# A nanobody against a Clostridium GrpB family protein

The target was a GrpB family protein from Clostridium. Its binding site combined a strand, nearby loops and a helical surface bearing charged side chains.

Target sequence: MIGLKRGTVQLENHSIEWEENAKKTIEKLMNIFGDKAVDIQHIGSTSLKDLKAKPIIDIVVGVKSFYDVLEVIPVLKSNGFIHKNLNDNEKHMFFSSGDYEKDIRTHHIHVNIYGDDEWNNYIKFRDTLNKNQGIRKEYEKLKLNLLEKFPNDRDKYTEMKADFIKKVLCM

Starting nanobody (VHH): QVQLQESGGGLVQAGGSLRLSCAASGSISSDAQLTWYRQAPGKQREWVATMAVNRRIFYASSVEGRFTLSRDNAKNTVYLQMNSLKPEDTAVYYCNLRQGYDSYWGQGTQVTVSS

Here is the predicted structure of the unmutated complex.
């Protein structure tokens, strides 16, 4: 299944549905962004082989300029991708999708300048874990332990993964 | 394993031209993505240009119109033609190859543009 109520943490078994949904979502985003996007990729835990994850599809869009993104915000909204400008910073724009009536989020869309540090870090983390089963199983064990400790605190769950993520990126 | 070797850097006056080469050992697969980056002293590495897997070519705004990316499949080499060079283009230029889950970097070639 895809989607998680905001503010909660629940891990699901890996599902081919995640890859299929990410592919369709990327195709939709490619149509919206056109030549403004250099690349669009499935990232985060749902892009990792054989690993339990929160059922939220993370996608990163690598763009040439944030000014270009401003032009497509209305089209993104009409396609269900809501700009969350409070989550933006100088290097990052953020959009989400889901069933807002039920307070459920299904997709997180990260927009970065293509090739910047954050773009490269998303890709390196995914690729390192998909290449190395031992590291991937270590990550799953960590997530399960944190879920036991922080089952209703998505922010704390995310914060406590940061040291592991930094370790992988320094590999 | 793939090894990349950049060449063609050097000292040039503002307004001049250089052509950088990135030669790969062995064959570059059809799904490989080739990217040029540059890094000036004291700055983060900056994206310059990408030849994507579908052979579309993208340029950073700072170089679009002045730099041209091309490749010679017979020589297994990607070129970056740099025209109308500015002092701000001074950097070490790196090529990167991404293929499957692997990422390969060259050692870099210095480009210095004098005013």
């Amino acid at each position: 299944m895809i989607g998680l109520k905001r503010g909660t943490v629940q891990l699901e078994n890996h599902s081919i549905e995640w890859e299929e949904n990410a592919k369709k979502t990327i195709e939709k985003l490619m149509n919206i962004f056109g030549d403004k996007a250099v690349d669009i990729q499935h990232i985060g835990s749902t892009s990792l082989k054989d690993l339990k994850a929160k059922p939220i599809i993370d996608i990163v869009v690598g763009v040439k300029s944030f000014y270009d993104v401003l032009e497509v915000i209305p089209v993104l909204k009409s396609n269900g991708f809501i700009h969350k400008n409070l989550n933006d910073n100088e290097k990052h724009m953020f959009f989400s999708s889901g069933d807002y009536e039920k307070d459920i989020r299904t997709h997180h869309i990260h927009v970065n300048i293509y090739g910047d540090d954050e773009w490269n870090n998303y890709i390196k983390f995914r690729d390192t874990l998909n290449k190395n089963q031992g590291i991937r199983k270590e990550y799953e064990k960590l997530k399960l332990n944190l879920l036991e400790k922080f089952p209703n605190d998505r922010d704390k769950y995310t914060e406590m993964k940061a040291d592991f993520i930094k370790k992988v990126l320094c590999m | 394993q793939v090894q990349l070797q950049e060449s063609g850097g050097g000292l040039v006056q503002a307004g001049g031209s250089l052509r950088l080469s990135c030669a790969a050992s062995g064959s570059i697969s059809s799904d490989a993505q080739l990217t040029w980056y540059r890094q000036a002293p004291g700055k983060q590495r900056e994206w310059v240009a990408t030849m994507a897997v579908n052979r579309r070519i993208f340029y950073a705004s700072s170089v679009e119109g002045r730099f041209t990316l091309s490749r010679d499949n017979a020589k297994n080499t990607v070129y970056l033609q740099m025209n109308s060079l500015k002092p701000e283009d001074t950097a070490v230029y790196y090529c990167n190859l991404r293929q499957g889950y692997d990422s390969y970097w060259g050692q870099g070639t210095q480009v210095t543009v004098s005013s």

All structures and binding outcomes here were computed, not measured. Numbering is sequential along each chain and follows no antibody scheme.

At the start, the binder's framework residue Trp47 lay against target Val38, Lys64 and Tyr114, and its Tyr37 against Gly115. In CDR1, Gln33 hydrogen-bonded to target Tyr114, while CDR2's Phe58 rested on Val38. In CDR3, Arg98 and Asp102 formed salt bridges with target Asp127 and Lys131 respectively, with Tyr101 packed alongside. Each design was built on the incumbent, the best design up to that point.

## CDR2 and CDR3 across the site

The first swap was T50V, and the predicted outcome for binding was a large improvement. In CDR2, Thr50 had grazed target Tyr114, and valine lightly touched Val38 as well. Replacing a hydroxyl with a methyl may have suited these nonpolar neighbours, but the pose also moved. Binder Gln33 switched its hydrogen bond to target Asp39, binder Val53 and Arg56 reached Met30 and Asp35, and binder Trp47 left Val38 and Lys64. This design became the incumbent.

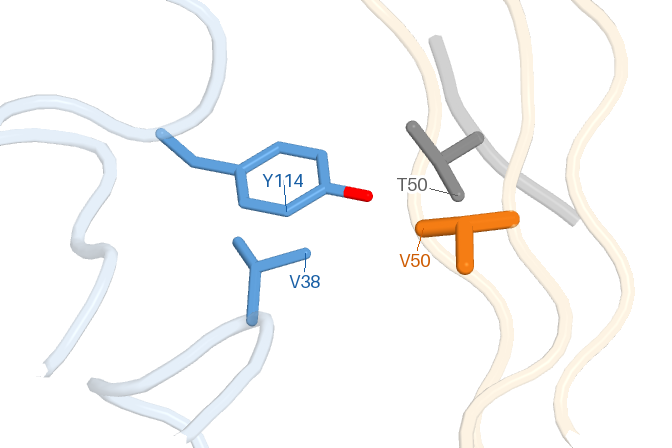
T50V beside target Val38 and Tyr114, with the old side chain gray, the new one orange and target residues blue. Only one of the repeated predictions is pictured each time, with dashes for its possible hydrogen bonds; the description keeps to bonds found in a majority of the models.

The V53T+R55G+Y59D design was predicted to bind more tightly than the incumbent. Binder Asp59 kept the backbone hydrogen bond that tyrosine had made to target Lys64 and added a salt bridge to it. Binder position 53 left target Met30 and only brushed Asp39, while position 55 had no stable contact before or after. The new charge pair was a plausible cause, though the pose shifted and no swap was tested alone. All three were carried forward.

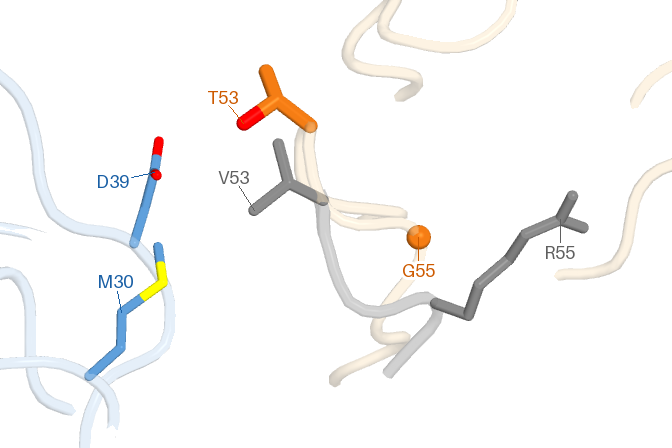
V53T and R55G, with target Met30 and Asp39.

Following T53Q+Y101H+D102A, the binder was expected to bind far more weakly. In the incumbent, Tyr101 had lain against target Asp127, Asn130 and Lys131, and Asp102 had paired with that lysine. The variant could not be placed reliably, so its contacts were unknown and disruption of the CDR3 patch was only a possible explanation. The swaps were dropped.

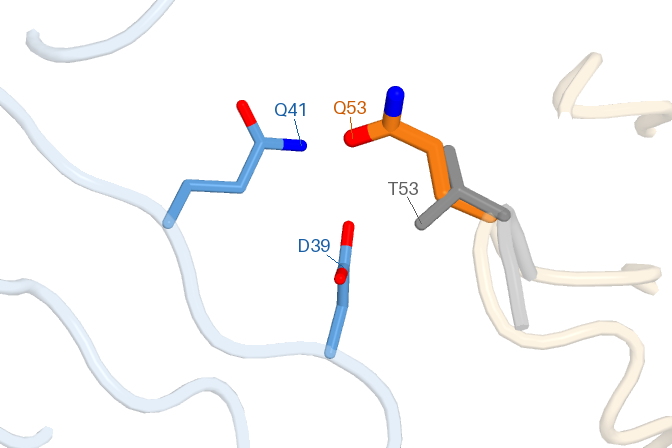
T53Q near target Asp39 and Gln41, with the variant laid onto the earlier pose.

## Around the target's Gly34 to Asp39 stretch

The next design carried A52R+R56D+F58L, and the computed outcome was a decline. Binder Arg56 had hydrogen-bonded to the backbone of target Gly34 and Ala37 and formed a salt bridge with Asp35. Aspartate, sharing that residue's charge, made no lasting contact. In a shifted pose, binder Arg52 took over the backbone bonds, while Leu58 kept target Asp35 but lost phenylalanine's contacts with Ala37 and Val38. The relocated arginine apparently could not offset the losses, and the incumbent stayed.

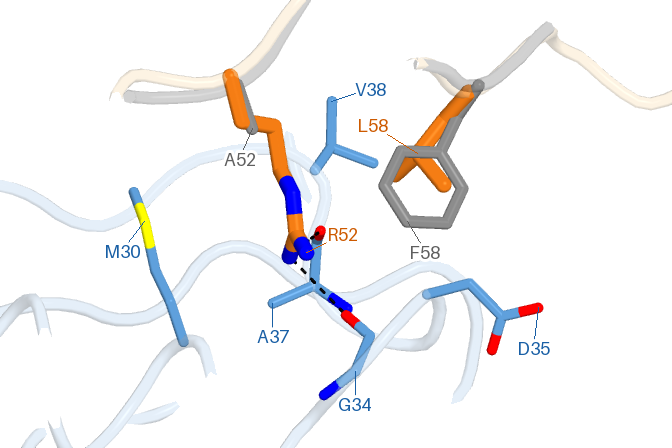
F58L and A52R with target Met30, Gly34, Asp35, Ala37 and Val38, the old binder laid onto the new pose.

The R56L design was modelled as binding far less tightly than the incumbent. Leucine still rested on target Asp35, but its side chain could neither pair with the charge nor donate hydrogen bonds to the loop backbone. CDR3 also lost its hold on target Lys131. This single swap, which was discarded, suggested that nonpolar contact was a poor substitute for arginine at this acidic loop.

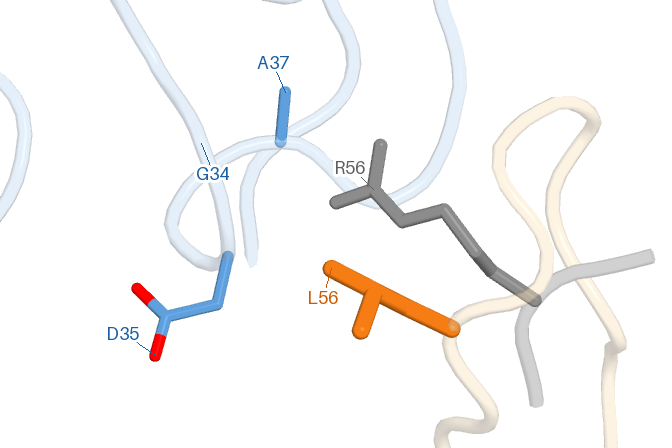
R56L beside target Gly34, Asp35 and Ala37.

Following Q33V, predicted binding was about as strong as before. Binder Gln33 had hydrogen-bonded to target Asp39 and Tyr114, whereas valine only skimmed them. Those bonds seemed to add little net benefit, perhaps because water could satisfy the same groups. The incumbent kept its glutamine.

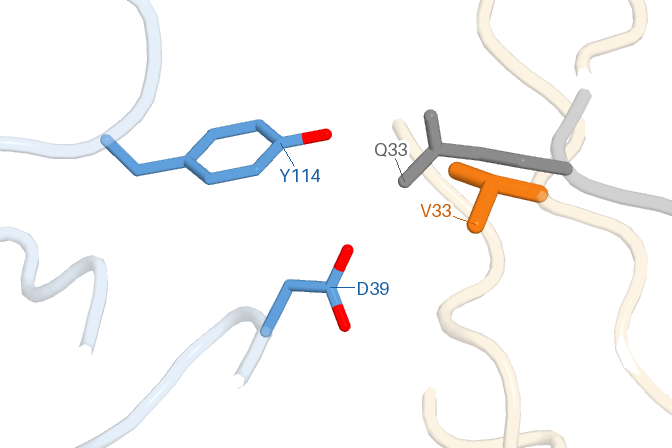
Q33V beside target Asp39 and Tyr114.

With R56H+F58W+D59S, the predicted outcome was a steep decline. The swaps removed the binder side chains that had formed salt bridges with target Asp35 and Lys64, and enlarged the ring that had covered Ala37 and Val38. No trustworthy pose emerged, so lost charge pairing could not be separated from possible crowding. None of the swaps was kept.

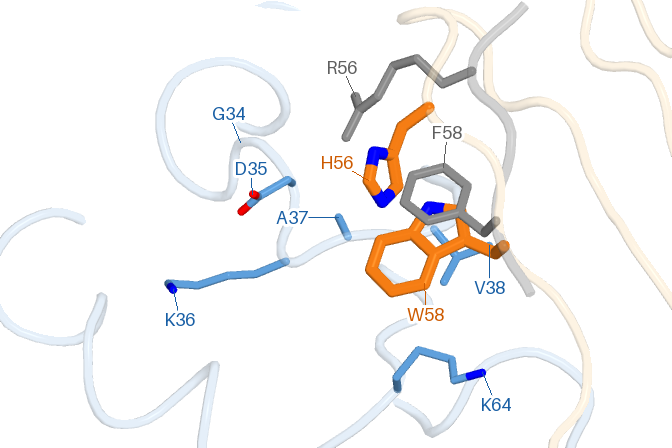
F58W and R56H, with target Gly34, Asp35, Lys36, Ala37, Val38 and Lys64.

## The target's strand and the helix at Asp127

The A52I+R98K+Y101W design was predicted to bind much less tightly than the incumbent. Binder Arg98 had packed against target Ile123 and paired with Asp127, despite the like charge of nearby Arg126. Lysine kept the charge but merely grazed Ile123. Binder Trp101 gained target Arg126 and lost Lys131, while binder Ile52 settled on Asp39, which lost its hydrogen bond from binder Gln33. Any of these changes could have contributed, and the design was set aside.

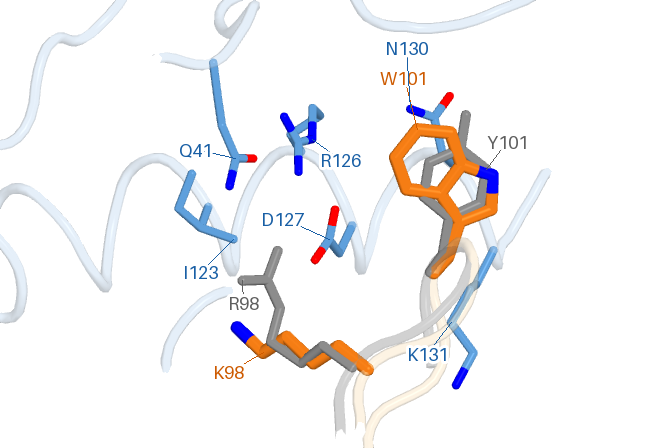
Y101W and R98K, with target Gln41, Ile123, Arg126, Asp127, Asn130 and Lys131.

Following A52N, the binder was expected to bind more strongly. Alanine had scarcely reached target Val38. Asparagine hydrogen-bonded to that residue's backbone and lay against Asp39, and binder Trp47 regained contact with Val38. A short amide probably suited the exposed backbone of the strand. This design became the incumbent.

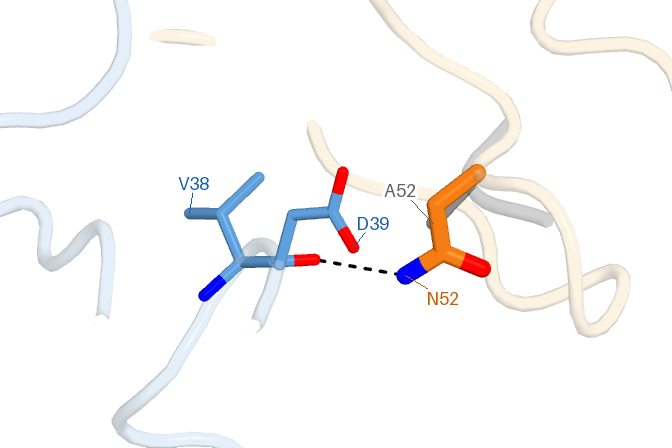
A52N beside target Val38 and Asp39.

Q33V was then made on the new incumbent, and the computed outcome was essentially no change. The hydrogen bonds to target Asp39 and Tyr114 again gave way to faint contacts, now including Gln41, and binder Asp102 gained packing against target Lys131. This supported the view that the glutamine's bonds were dispensable, but the swap was not adopted.

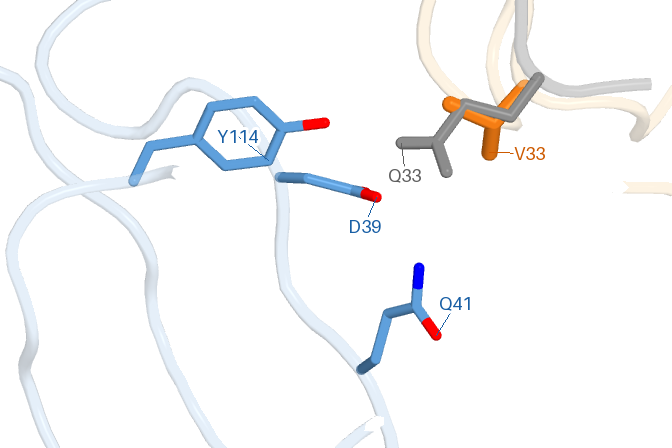
Q33V with target Asp39, Gln41 and Tyr114.

The I57L design was modelled as binding about as tightly as the incumbent. Neither side chain engaged the target consistently, although position 57 sat between the binder's contacting residues Arg56 and Phe58. Binder Trp47 and Val50 lost packing against target Val38 and Tyr114 respectively, at no evident cost. Ile57 stayed.

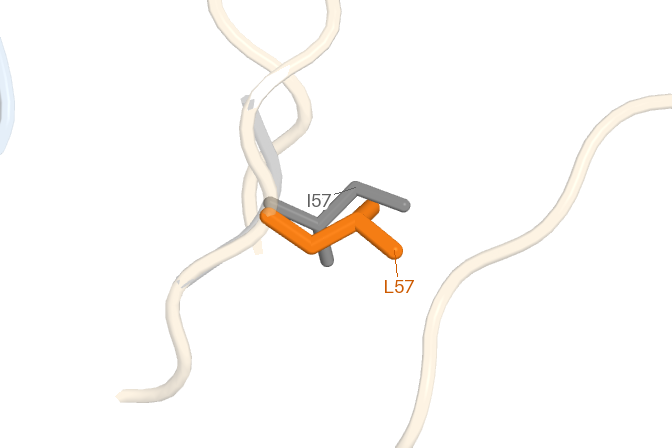
I57L, with no target residue close enough to be drawn.

Following N52L, predicted binding was far weaker. Leucine, similar in shape to asparagine, still lay against target Asp39 but lost the hydrogen bond to the Val38 backbone. Binder Trp47, Val50 and Phe58 also lost some packing. A likely reading was that a nonpolar group covered polar atoms of the strand without satisfying them. Asn52 was retained.

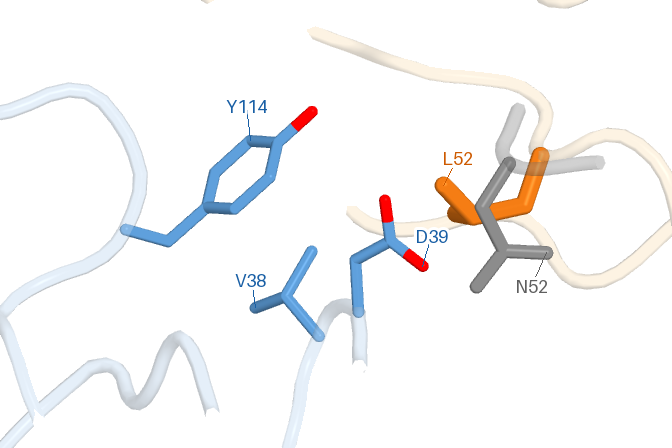
N52L with target Val38, Asp39 and Tyr114.

The next swap was R98N, and the predicted outcome was a decline. Binder Arg98 had formed a salt bridge with target Asp127, whereas the shorter, neutral asparagine found no steady partner. With no other contact changes seen, the position appeared to need arginine's reach, its charge or both. The incumbent stood.

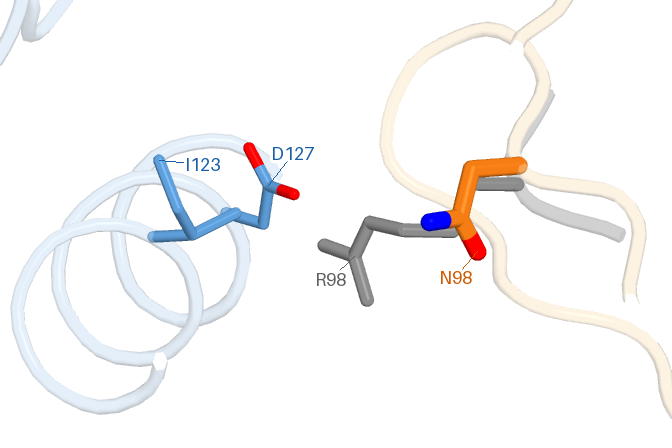
R98N with target Ile123 and Asp127.

## The three CDRs along the strand and its flanks

The S29P+Q33V+T53S design was predicted to bind more tightly than the incumbent. Binder Val33 packed against target Asp39 and Ser53 brushed Met30, while Pro29, like the serine before it, made no stable contact. The pose shifted: binder Val50 closed onto target Val38, and Asn52 reached Met30 and moved its hydrogen bond from the backbone of Val38 to that of Ala37. Since Q33V alone had been neutral, the gain presumably involved one or both of the other swaps, though the contacts did not show how. All three were carried forward.

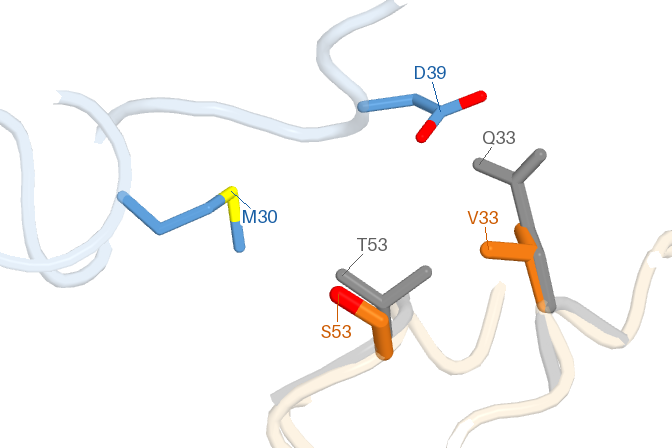
Q33V and T53S with target Met30 and Asp39, the old binder laid onto the new pose.

Following V33N+F58V+Y101T, the binder was expected to bind far more weakly. Binder Val58 kept target Val38 but lost the ring's contacts with Asp35 and Ala37. Binder Tyr101 had by then been hydrogen-bonded to target His42 and packed against it and Arg126; in a shifted pose, threonine instead touched Asp127 and bonded to Lys131. Binder Asn33 only grazed target Asp39 and Tyr114. Shrinking both aromatic side chains plausibly cost too much packing, but no swap was isolated, and the design was dropped.

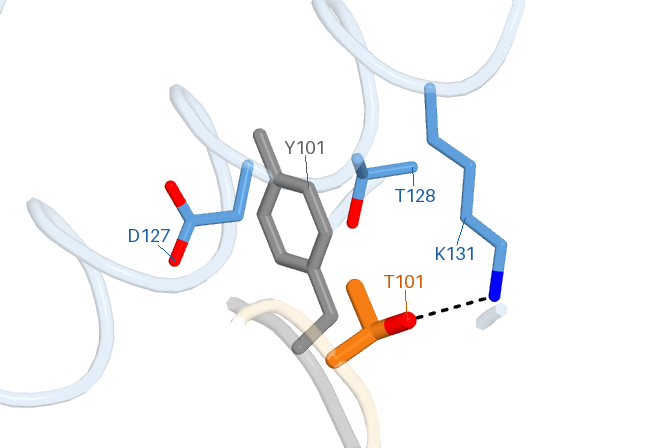
Y101T with target Asp127, Thr128 and Lys131, the old binder laid onto the new pose.

## The whole interface

The best design overall carried S29P+Q33V+T50V+A52N+V53S+R55G+Y59D relative to the start. It was predicted to bind far more strongly than the starting nanobody, with a confidently modelled interface.

Final sequence: QVQLQESGGGLVQAGGSLRLSCAASGSIPSDAVLTWYRQAPGKQREWVAVMNSNGRIFDASSVEGRFTLSRDNAKNTVYLQMNSLKPEDTAVYYCNLRQGYDSYWGQGTQVTVSS

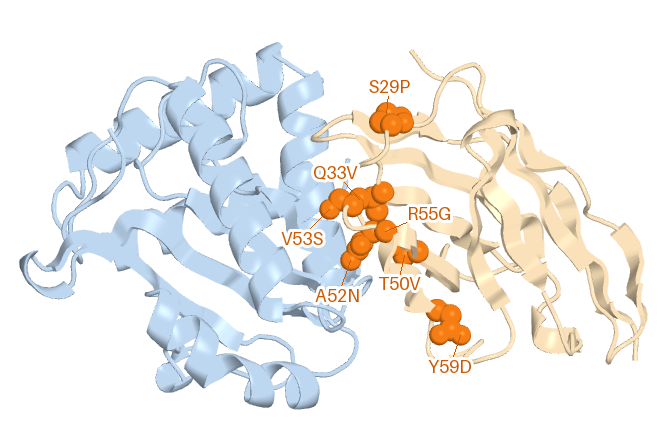
The final complex, with the target pale blue, the binder pale orange and side chains that differ from the start as orange spheres.

The predictions favored a binder whose CDR2 followed the target's loop and strand from Gly34 to Asp39. Binder Val50 and Phe58, with framework Trp47, supplied nonpolar cover around target Ala37, Val38 and Tyr114. Around them, the preferred binder residues were a compact hydrogen-bonding asparagine at 52 for the target backbone, arginine at 56 beside Asp35 and, on less direct evidence, aspartate at 59 opposite Lys64.

In CDR3, the predictions favored keeping Arg98 and Tyr101, although tyrosine was only ever replaced alongside other swaps. Their partners depended on the pose: Arg98 finished paired with target Asp39 rather than Asp127, and Tyr101 against target His42 and Arg126. Binder position 33 accepted glutamine or valine, and 57 isoleucine or leucine. The clearest things to avoid were leucine at 52 or 56 and a short, neutral residue at 98, while every combination that replaced Phe58 or Tyr101 also lowered predicted binding.